Reading the interface of a minibinder for a Listeria protein

The starting design is a helical minibinder of 68 residues, and its target is a transcriptional regulator-related protein from Listeria. All structures and binding outcomes here come from computation, not measurement.

Target: MINLERKEKKLVINIREICEENNISMSELARLSDIEPSKISALANGKRQRLQVAHIERICETLNIYDANKLFTILDVDNTIK

Starting design: SEDAETDDDEPMTPAAFQNQIAVIRFLRRLGERGGMSPENRAAVREWAANLGRRVTPEQRAELAAALQ

Here is the predicted structure of the unmutated complex.
């Protein structure tokens, strides 16, 4: 039985999908939105549970994202790295 | 340069908590404008509920209000 009682949710911004749909790289997104590339990469990889609203707003403003379903994915995250 | 001052394992400072509330409000506003699937709406509530396990009782009440 693989029932991990420590269930956490992670909100991951669909950076790669967004870049693919707009035919740009993550580096181009960072430049266009005036966000540091390392912060874009961290969002894409889901490295943080706590998000910065300014970054999300800038990305949506830069790419005219109005569809919340395209912006993010909610994942169940196991603490597999123990 | 603005450093990320949040730490996922620590209780939230008031400022960090308000930023998370702002994220929730932004996502809801975006969903009202462009629609949000029932699945994603439920998932956002579950994500926020997990966040609420790391906040003070006062912050949890504010979080619940933001999710209504």
């Amino acid at each position: 039985m693989i029932n991990l009682e420590r269930k956490e949710k992670k909100l991951v911004i669909n950076i790669r999908e967004i870049c693919e749909e707009n035919n740009i790289s993550m580096s181009e997104l960072a430049r266009l939105s005036d966000i540091e590339p390392s912060k874009i990469s961290a969002l894409a990889n889901g490295k943080r549970q706590r998000l910065q609203v300014a970054h999300i707003e800038r990305i949506c403003e830069t790419l005219n994202i109005y569809d919340a379903n395209k912006l993010f994915t909610i994942l169940d995250v196991d603490n597999t790295i123990k | 340069s603005e450093d990320a001052e949040t730490d996922d394992d620590e209780p939230m400072t008031p400022a960090a908590f308000q930023n998370q509330i702002a994220v929730i409000r932004f996502l809801r506003r975006l969903g009202e404008r462009g629609g949000m699937s029932p699945e994603n709406r439920a998932a956002v509530r579950e994500w926020a509920a997990n966040l609420g396990r790391r906040v003070t009782p006062e912050q949890r009440a504010e979080l619940a209000a933001a999710l209504q």

The binder's first helix and the following loop lie against target R48 to R50. In its second helix, N19 and Q20 hydrogen bond to the target backbone, while V23, F26, L27 and L30 cover a largely hydrophobic surface that includes target L51, I56, L71 and F72. The third helix runs past target N69, F72 and I74 toward K9 and L11.

Each mutant is made from and compared with the template, meaning the best design so far. Mutations are always in the binder.

What does D8A/L30R/N40S do to the starting design?

Prediction: The effect is strongly negative, and no reliable bound structure emerges. In the template, D8 touches target Q49, L30 rests against target Y66, A68 and L71, and N40 hydrogen bonds to target N69. A charged arginine may suit the leucine's hydrophobic site poorly, but the mutations cannot be judged separately.

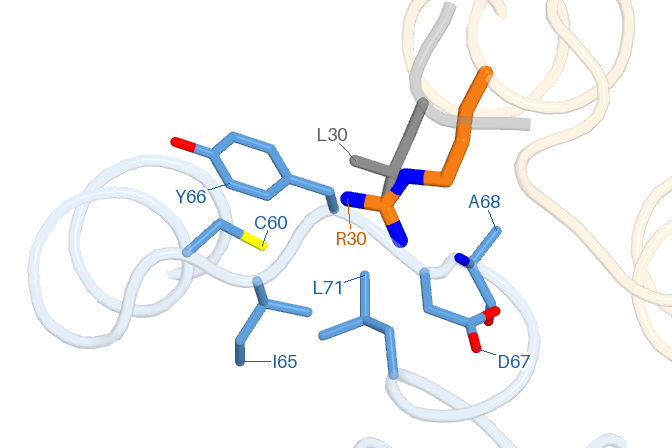
L30R overlaid on the template's pose, with the old side chain gray, the new one orange, and target residues including Y66, A68 and L71 blue. The close-ups each come from a single predicted structure, whose polar contacts are dashed; the text follows the consensus of the predictions, so the two can differ.

How does N19S/E46R fare?

Prediction: This mutant is expected to be a weaker binder, with an uncertain placement. N19 hydrogen bonds to the backbone of target L51 and V53, which serine may be too short to reach. E46 forms a salt bridge with target K9, which arginine would tend to repel. Either could matter.

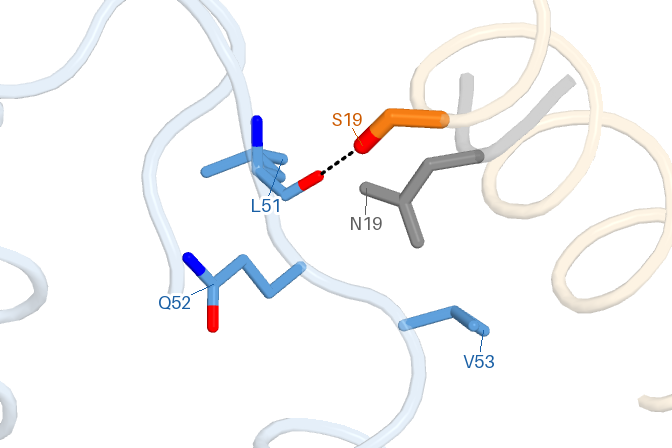
N19S beside target L51, Q52 and V53.

What about S37L, in the loop before the third helix?

Prediction: The mutation is predicted to be harmless but no improvement, so it is not kept. The serine's side-chain hydrogen bond to target N69 gives way to packing. Its backbone bond survives and binder G35 adds another to the same residue, which may compensate.

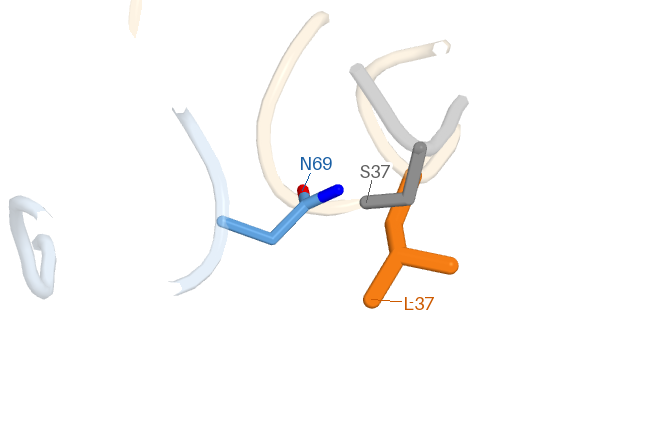
S37L next to target N69.

Does W47F, in the third helix, make a difference?

Prediction: It is predicted to boost binding greatly, and this mutant becomes the template. Tryptophan spreads over target K9, K10, L11 and I74, whereas phenylalanine keeps L11 and reaches L51. The smaller ring appears to fit better between these leucines. Nearby, binder N40 trades a hydrogen bond to target N69 for one to the backbone of target F72.

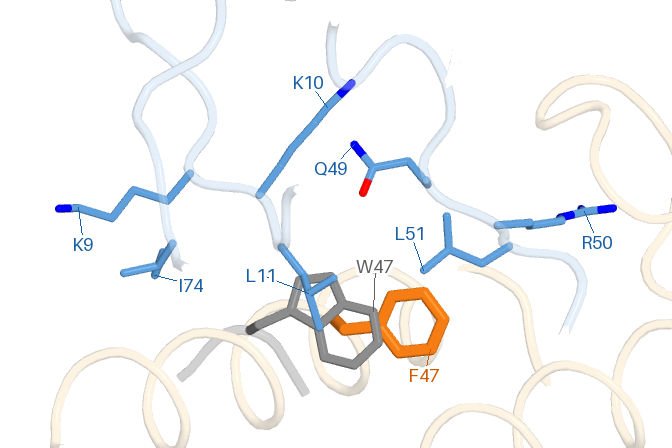
W47F among target K9, L11, L51 and I74.

And if the same helix takes A42R?

Prediction: The predicted effect is neutral, and the template keeps its alanine. Both side chains touch target I74. Arginine brings a positive charge close to target K9, perhaps offset by a new hydrogen bond from binder R53 to target Q49.

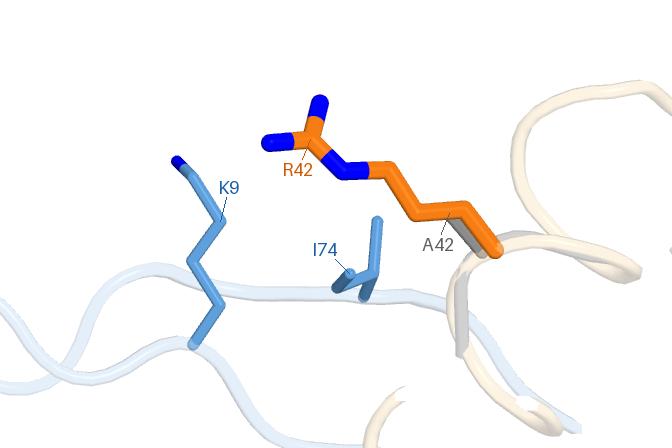
A42R with target K9 and I74.

What follows from E10A/N50Q?

Prediction: The pair is predicted to be helpful, and both mutations join the template. Loop position 10 bonds to target R50 through its backbone, which alanine preserves. In the third helix, N50 only rests against target Q49, while the longer glutamine adds hydrogen bonds to it and to the backbone of target K9. That is a plausible gain, though neither mutation is tested alone.

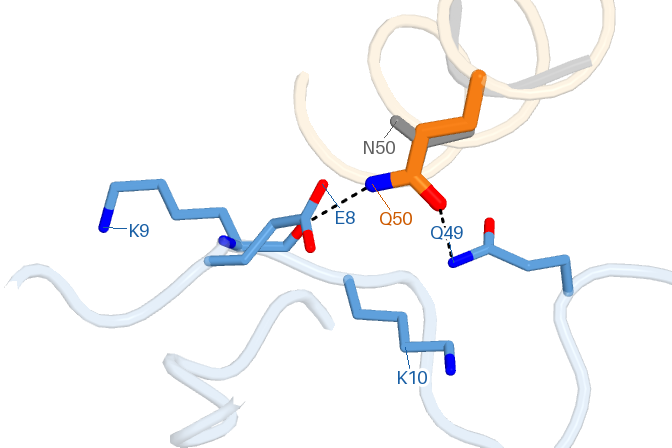
N50Q near target E8, K9, K10 and Q49.

Where does F47M leave the design?

Prediction: A much weaker binder is expected. Methionine holds on to target L11 but loses target L51. Being hydrophobic seems insufficient here, since a flexible chain may fill the space less well than a flat, rigid ring.

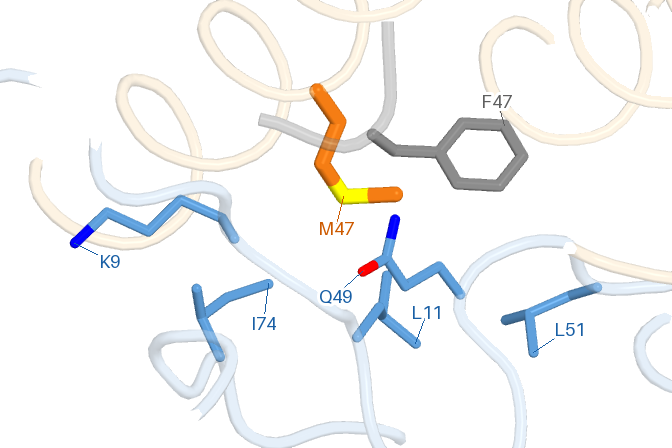
F47M amid target L11, Q49, L51 and I74.

What happens with L30Y/R53P?

Prediction: The pair is predicted to diminish binding sharply. Tyrosine reaches target C60 and hydrogen bonds to the backbone of target I65 and Y66, but the binder shifts, and its T6 and D7 lose contacts with target R50 to Q52. Binder position 53 has no lasting target contact either way, though proline could disturb its helix. New local bonds do not guarantee a better interface overall.

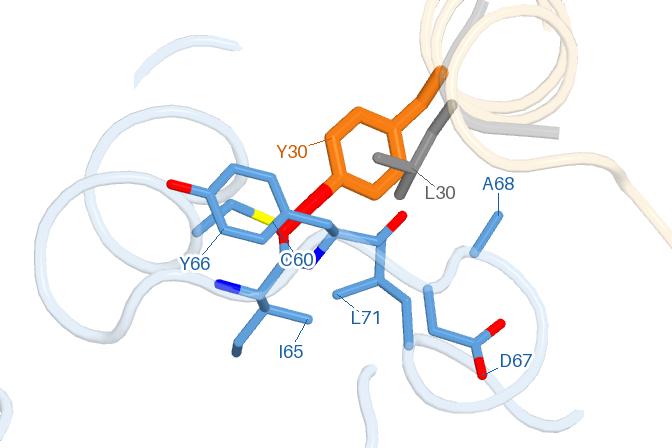
L30Y against target C60, I65, Y66, A68 and L71.

How does E5P/D8N/A42E compare with the template?

Prediction: The predicted effect is negative. E42 gains a salt bridge with target K9, and N8 bonds to the backbone of target K47 and Q49 instead of Q49 and R50. Proline loses the hydrogen bond from E5 to target Q52, and neighboring T6 lets go of target L51 and Q52. A loosened first helix may outweigh the new charge pair.

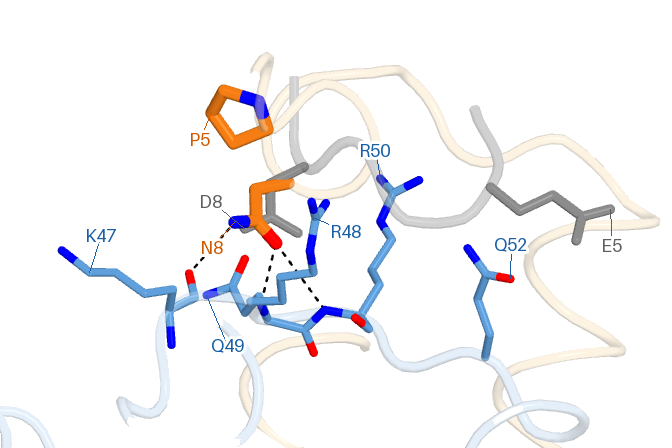
D8N and E5P along target K47, R48, Q49, R50 and Q52.

What should we expect of V23S/N40R?

Prediction: These mutations are predicted to be very harmful, leaving no trustworthy model of the complex. V23 nestles among target L51, V53 and I56, an unlikely home for polar serine. N40 bonds to the backbone of target A68, N69 and F72, an arrangement that the long arginine probably cannot copy.

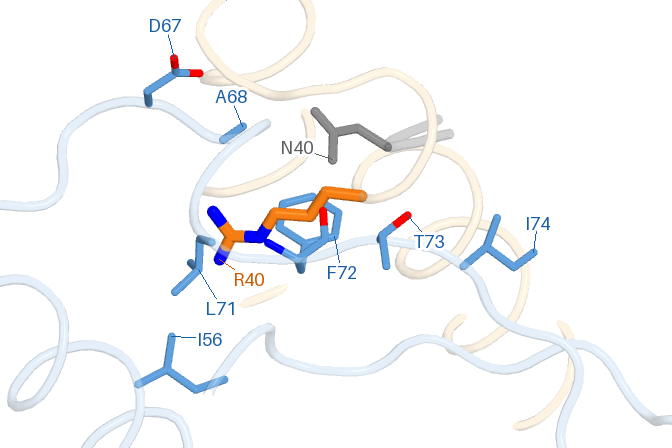
N40R superimposed on the template's pose, near target A68, L71 and F72.

What does F47D bring?

Prediction: It is predicted to diminish binding severely, and the binder can no longer be placed with confidence. Aspartate would put a small, charged group where the ring meets target L11 and L51, probably giving up water with no polar partner in return.

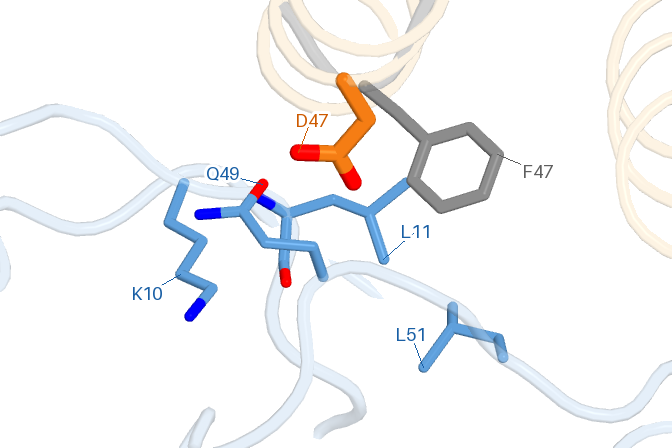
F47D laid over the template's pose, beside target L11, Q49 and L51.

How about E5L/A16V/E39P, one mutation in each of three helices?

Prediction: This mutant is expected to be a stronger binder, and all three mutations are carried forward. L5 leans on target Q52 where glutamate makes a hydrogen bond. V16, unlike alanine, reaches target R50, although binder M12 loses that contact. Position 39 only grazes target T73 and I74 before and after. The new packing may help, but no single mutation can be credited.

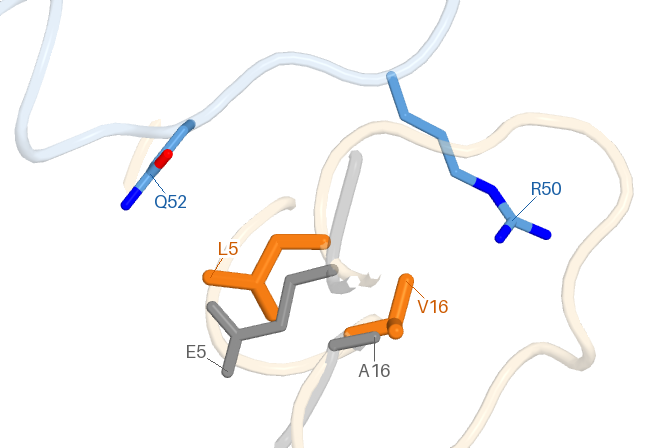
E5L and A16V beside target R50 and Q52.

What does F47W do in this template?

Prediction: The mutation is predicted to be harmful. Tryptophan touches target K9, K10, L11 and I74 and hydrogen bonds to target Q49, yet it misses target L51. Where the ring sits seems to matter more than how widely it reaches.

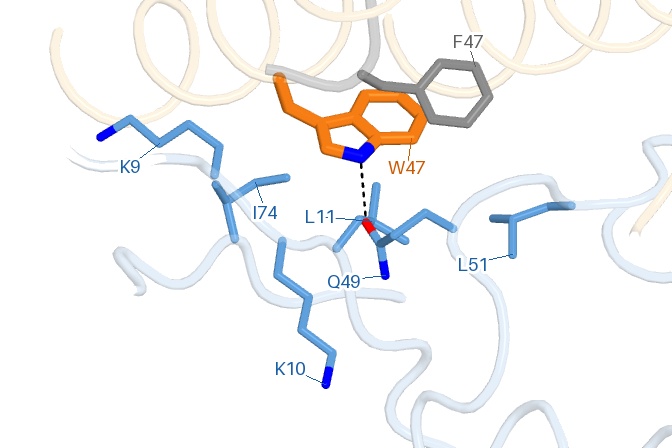
F47W surrounded by target K9, L11, Q49, L51 and I74.

What comes of A10Q/L27T/N40W?

Prediction: The computed effect is large and negative. Q10 retains the backbone bond to target R50. T27 keeps target F72 but loses L11, and W40 touches target A68 and F72 without the asparagine's hydrogen bonds. The first helix also loses contacts with target Q52. Any of these losses could contribute.

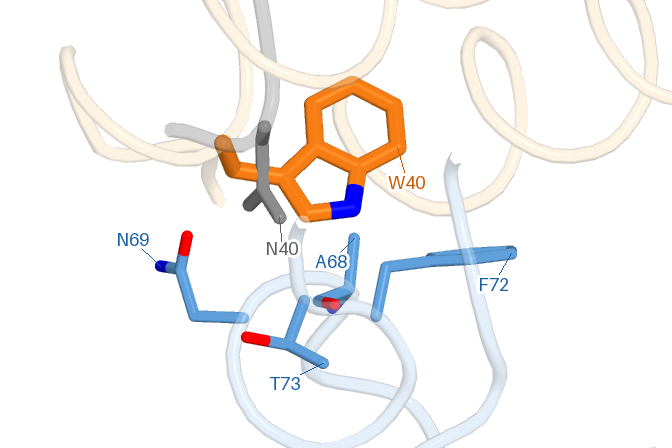
N40W facing target A68, N69, F72 and T73.

How does the design respond to E2D/L27R?

Prediction: It is expected to be a far weaker binder, with no dependable bound arrangement. L27 lies against target L11 and F72, where burying a charge would probably be costly. Shortening E2 might also break its hydrogen bond to target Q52.

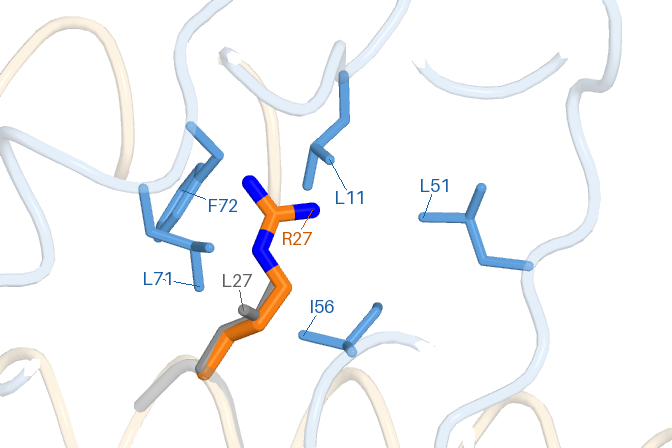
L27R placed on the template's pose, among target L11, L51, I56, L71 and F72.

What is the effect of L30H/P39F/V44Y?

Prediction: Together they are predicted to diminish binding greatly. L30 touches target Y66, D67, A68 and L71, and histidine keeps only A68. Y44, despite its size, loses the valine's contact with target F72. F39 gains packing against target I74, apparently too little to compensate.

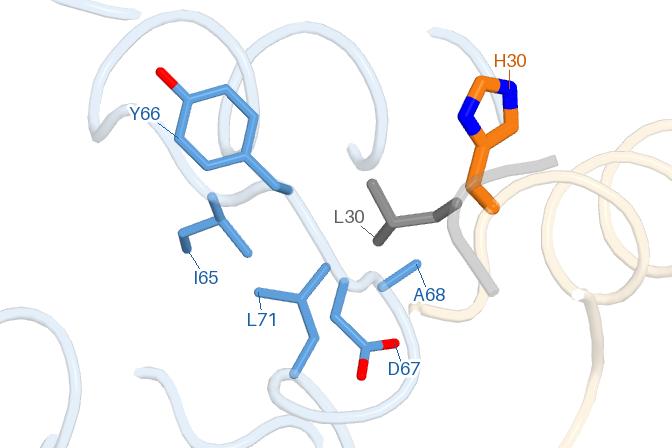
L30H near target Y66, D67, A68 and L71.

What if the second helix takes Q20W?

Prediction: The predicted effect is strongly negative. Glutamine lies along target R50 and bonds to the backbone of target L51. Tryptophan instead touches target L11, Q49 and L51 and bonds to the Q49 backbone. The binder shifts, and its D3 loses a salt bridge with target K39, suggesting that the bulky ring fits only at the expense of the wider interface.

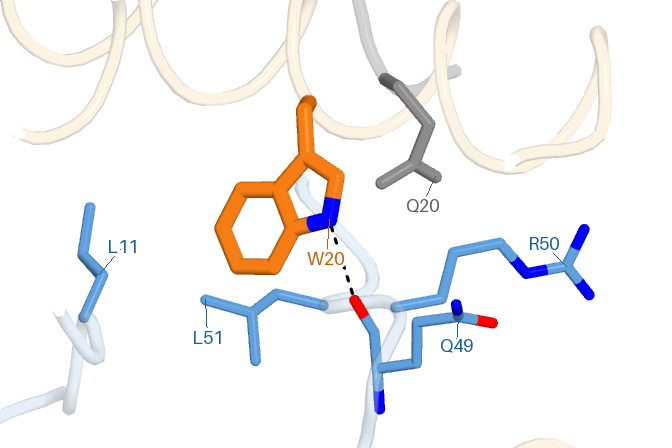
Q20W with target L11, Q49, R50 and L51.

How does N40L turn out?

Prediction: It is predicted to be very harmful. Leucine is close to asparagine in size and still touches target A68, N69 and F72, but its side chain cannot hydrogen bond to their backbone. This single mutation suggests that the amide matters, consistent with the poor predictions for mutants containing serine, arginine or tryptophan here.

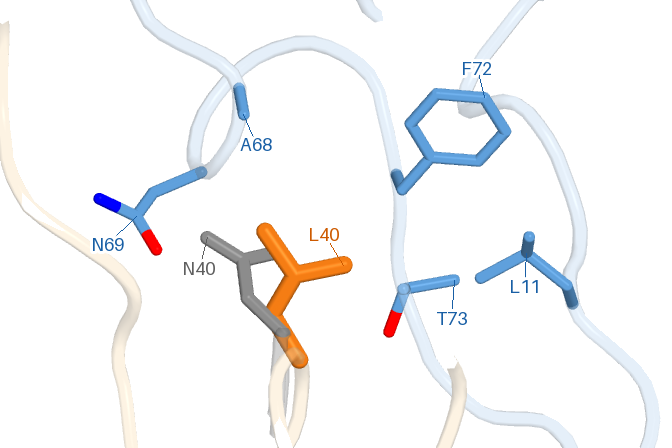
N40L against target A68, N69 and F72.

The best design of the series carries E5L/A10 in its opening helix and loop as part of the full set E5L/E10A/A16V/E39P/W47F/N50Q, and is expected to be a much stronger binder than the start.

Final design: SEDALTDDDAPMTPAVFQNQIAVIRFLRRLGERGGMSPPNRAAVREFAAQLGRRVTPEQRAELAAALQ

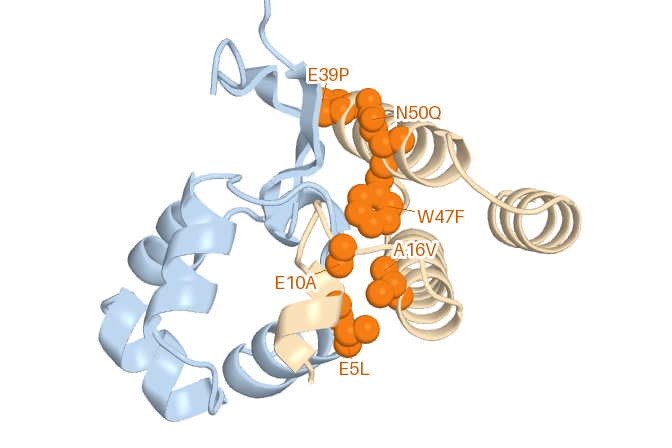
The whole final complex, with the target pale blue, the binder pale orange, and side chains that differ from the start as orange spheres.

For this target, the predictions favor a closely fitted hydrophobic center flanked by amides that bond to the target backbone. The clearest evidence comes from single mutations. Binder position 47 favors phenylalanine against target L11 and L51, over tryptophan, methionine or aspartate. Position 40 favors asparagine beside target A68, N69 and F72, and position 20 favors glutamine over tryptophan beside target R50 and L51.

Binder V23, L27, L30 and V44 also appear to need their aliphatic character, although they are changed only in combinations. Binder F26 shares that hydrophobic face but is untested. At the edges, the favored combinations put L5 and V16 against target Q52 and R50, and binder Q50 against target Q49, while positions 37 and 42 tolerate some change.

The predictions argue against charged or small polar residues in the hydrophobic center, bulky rings that displace the binder, and the loss of amides that anchor it to the target backbone.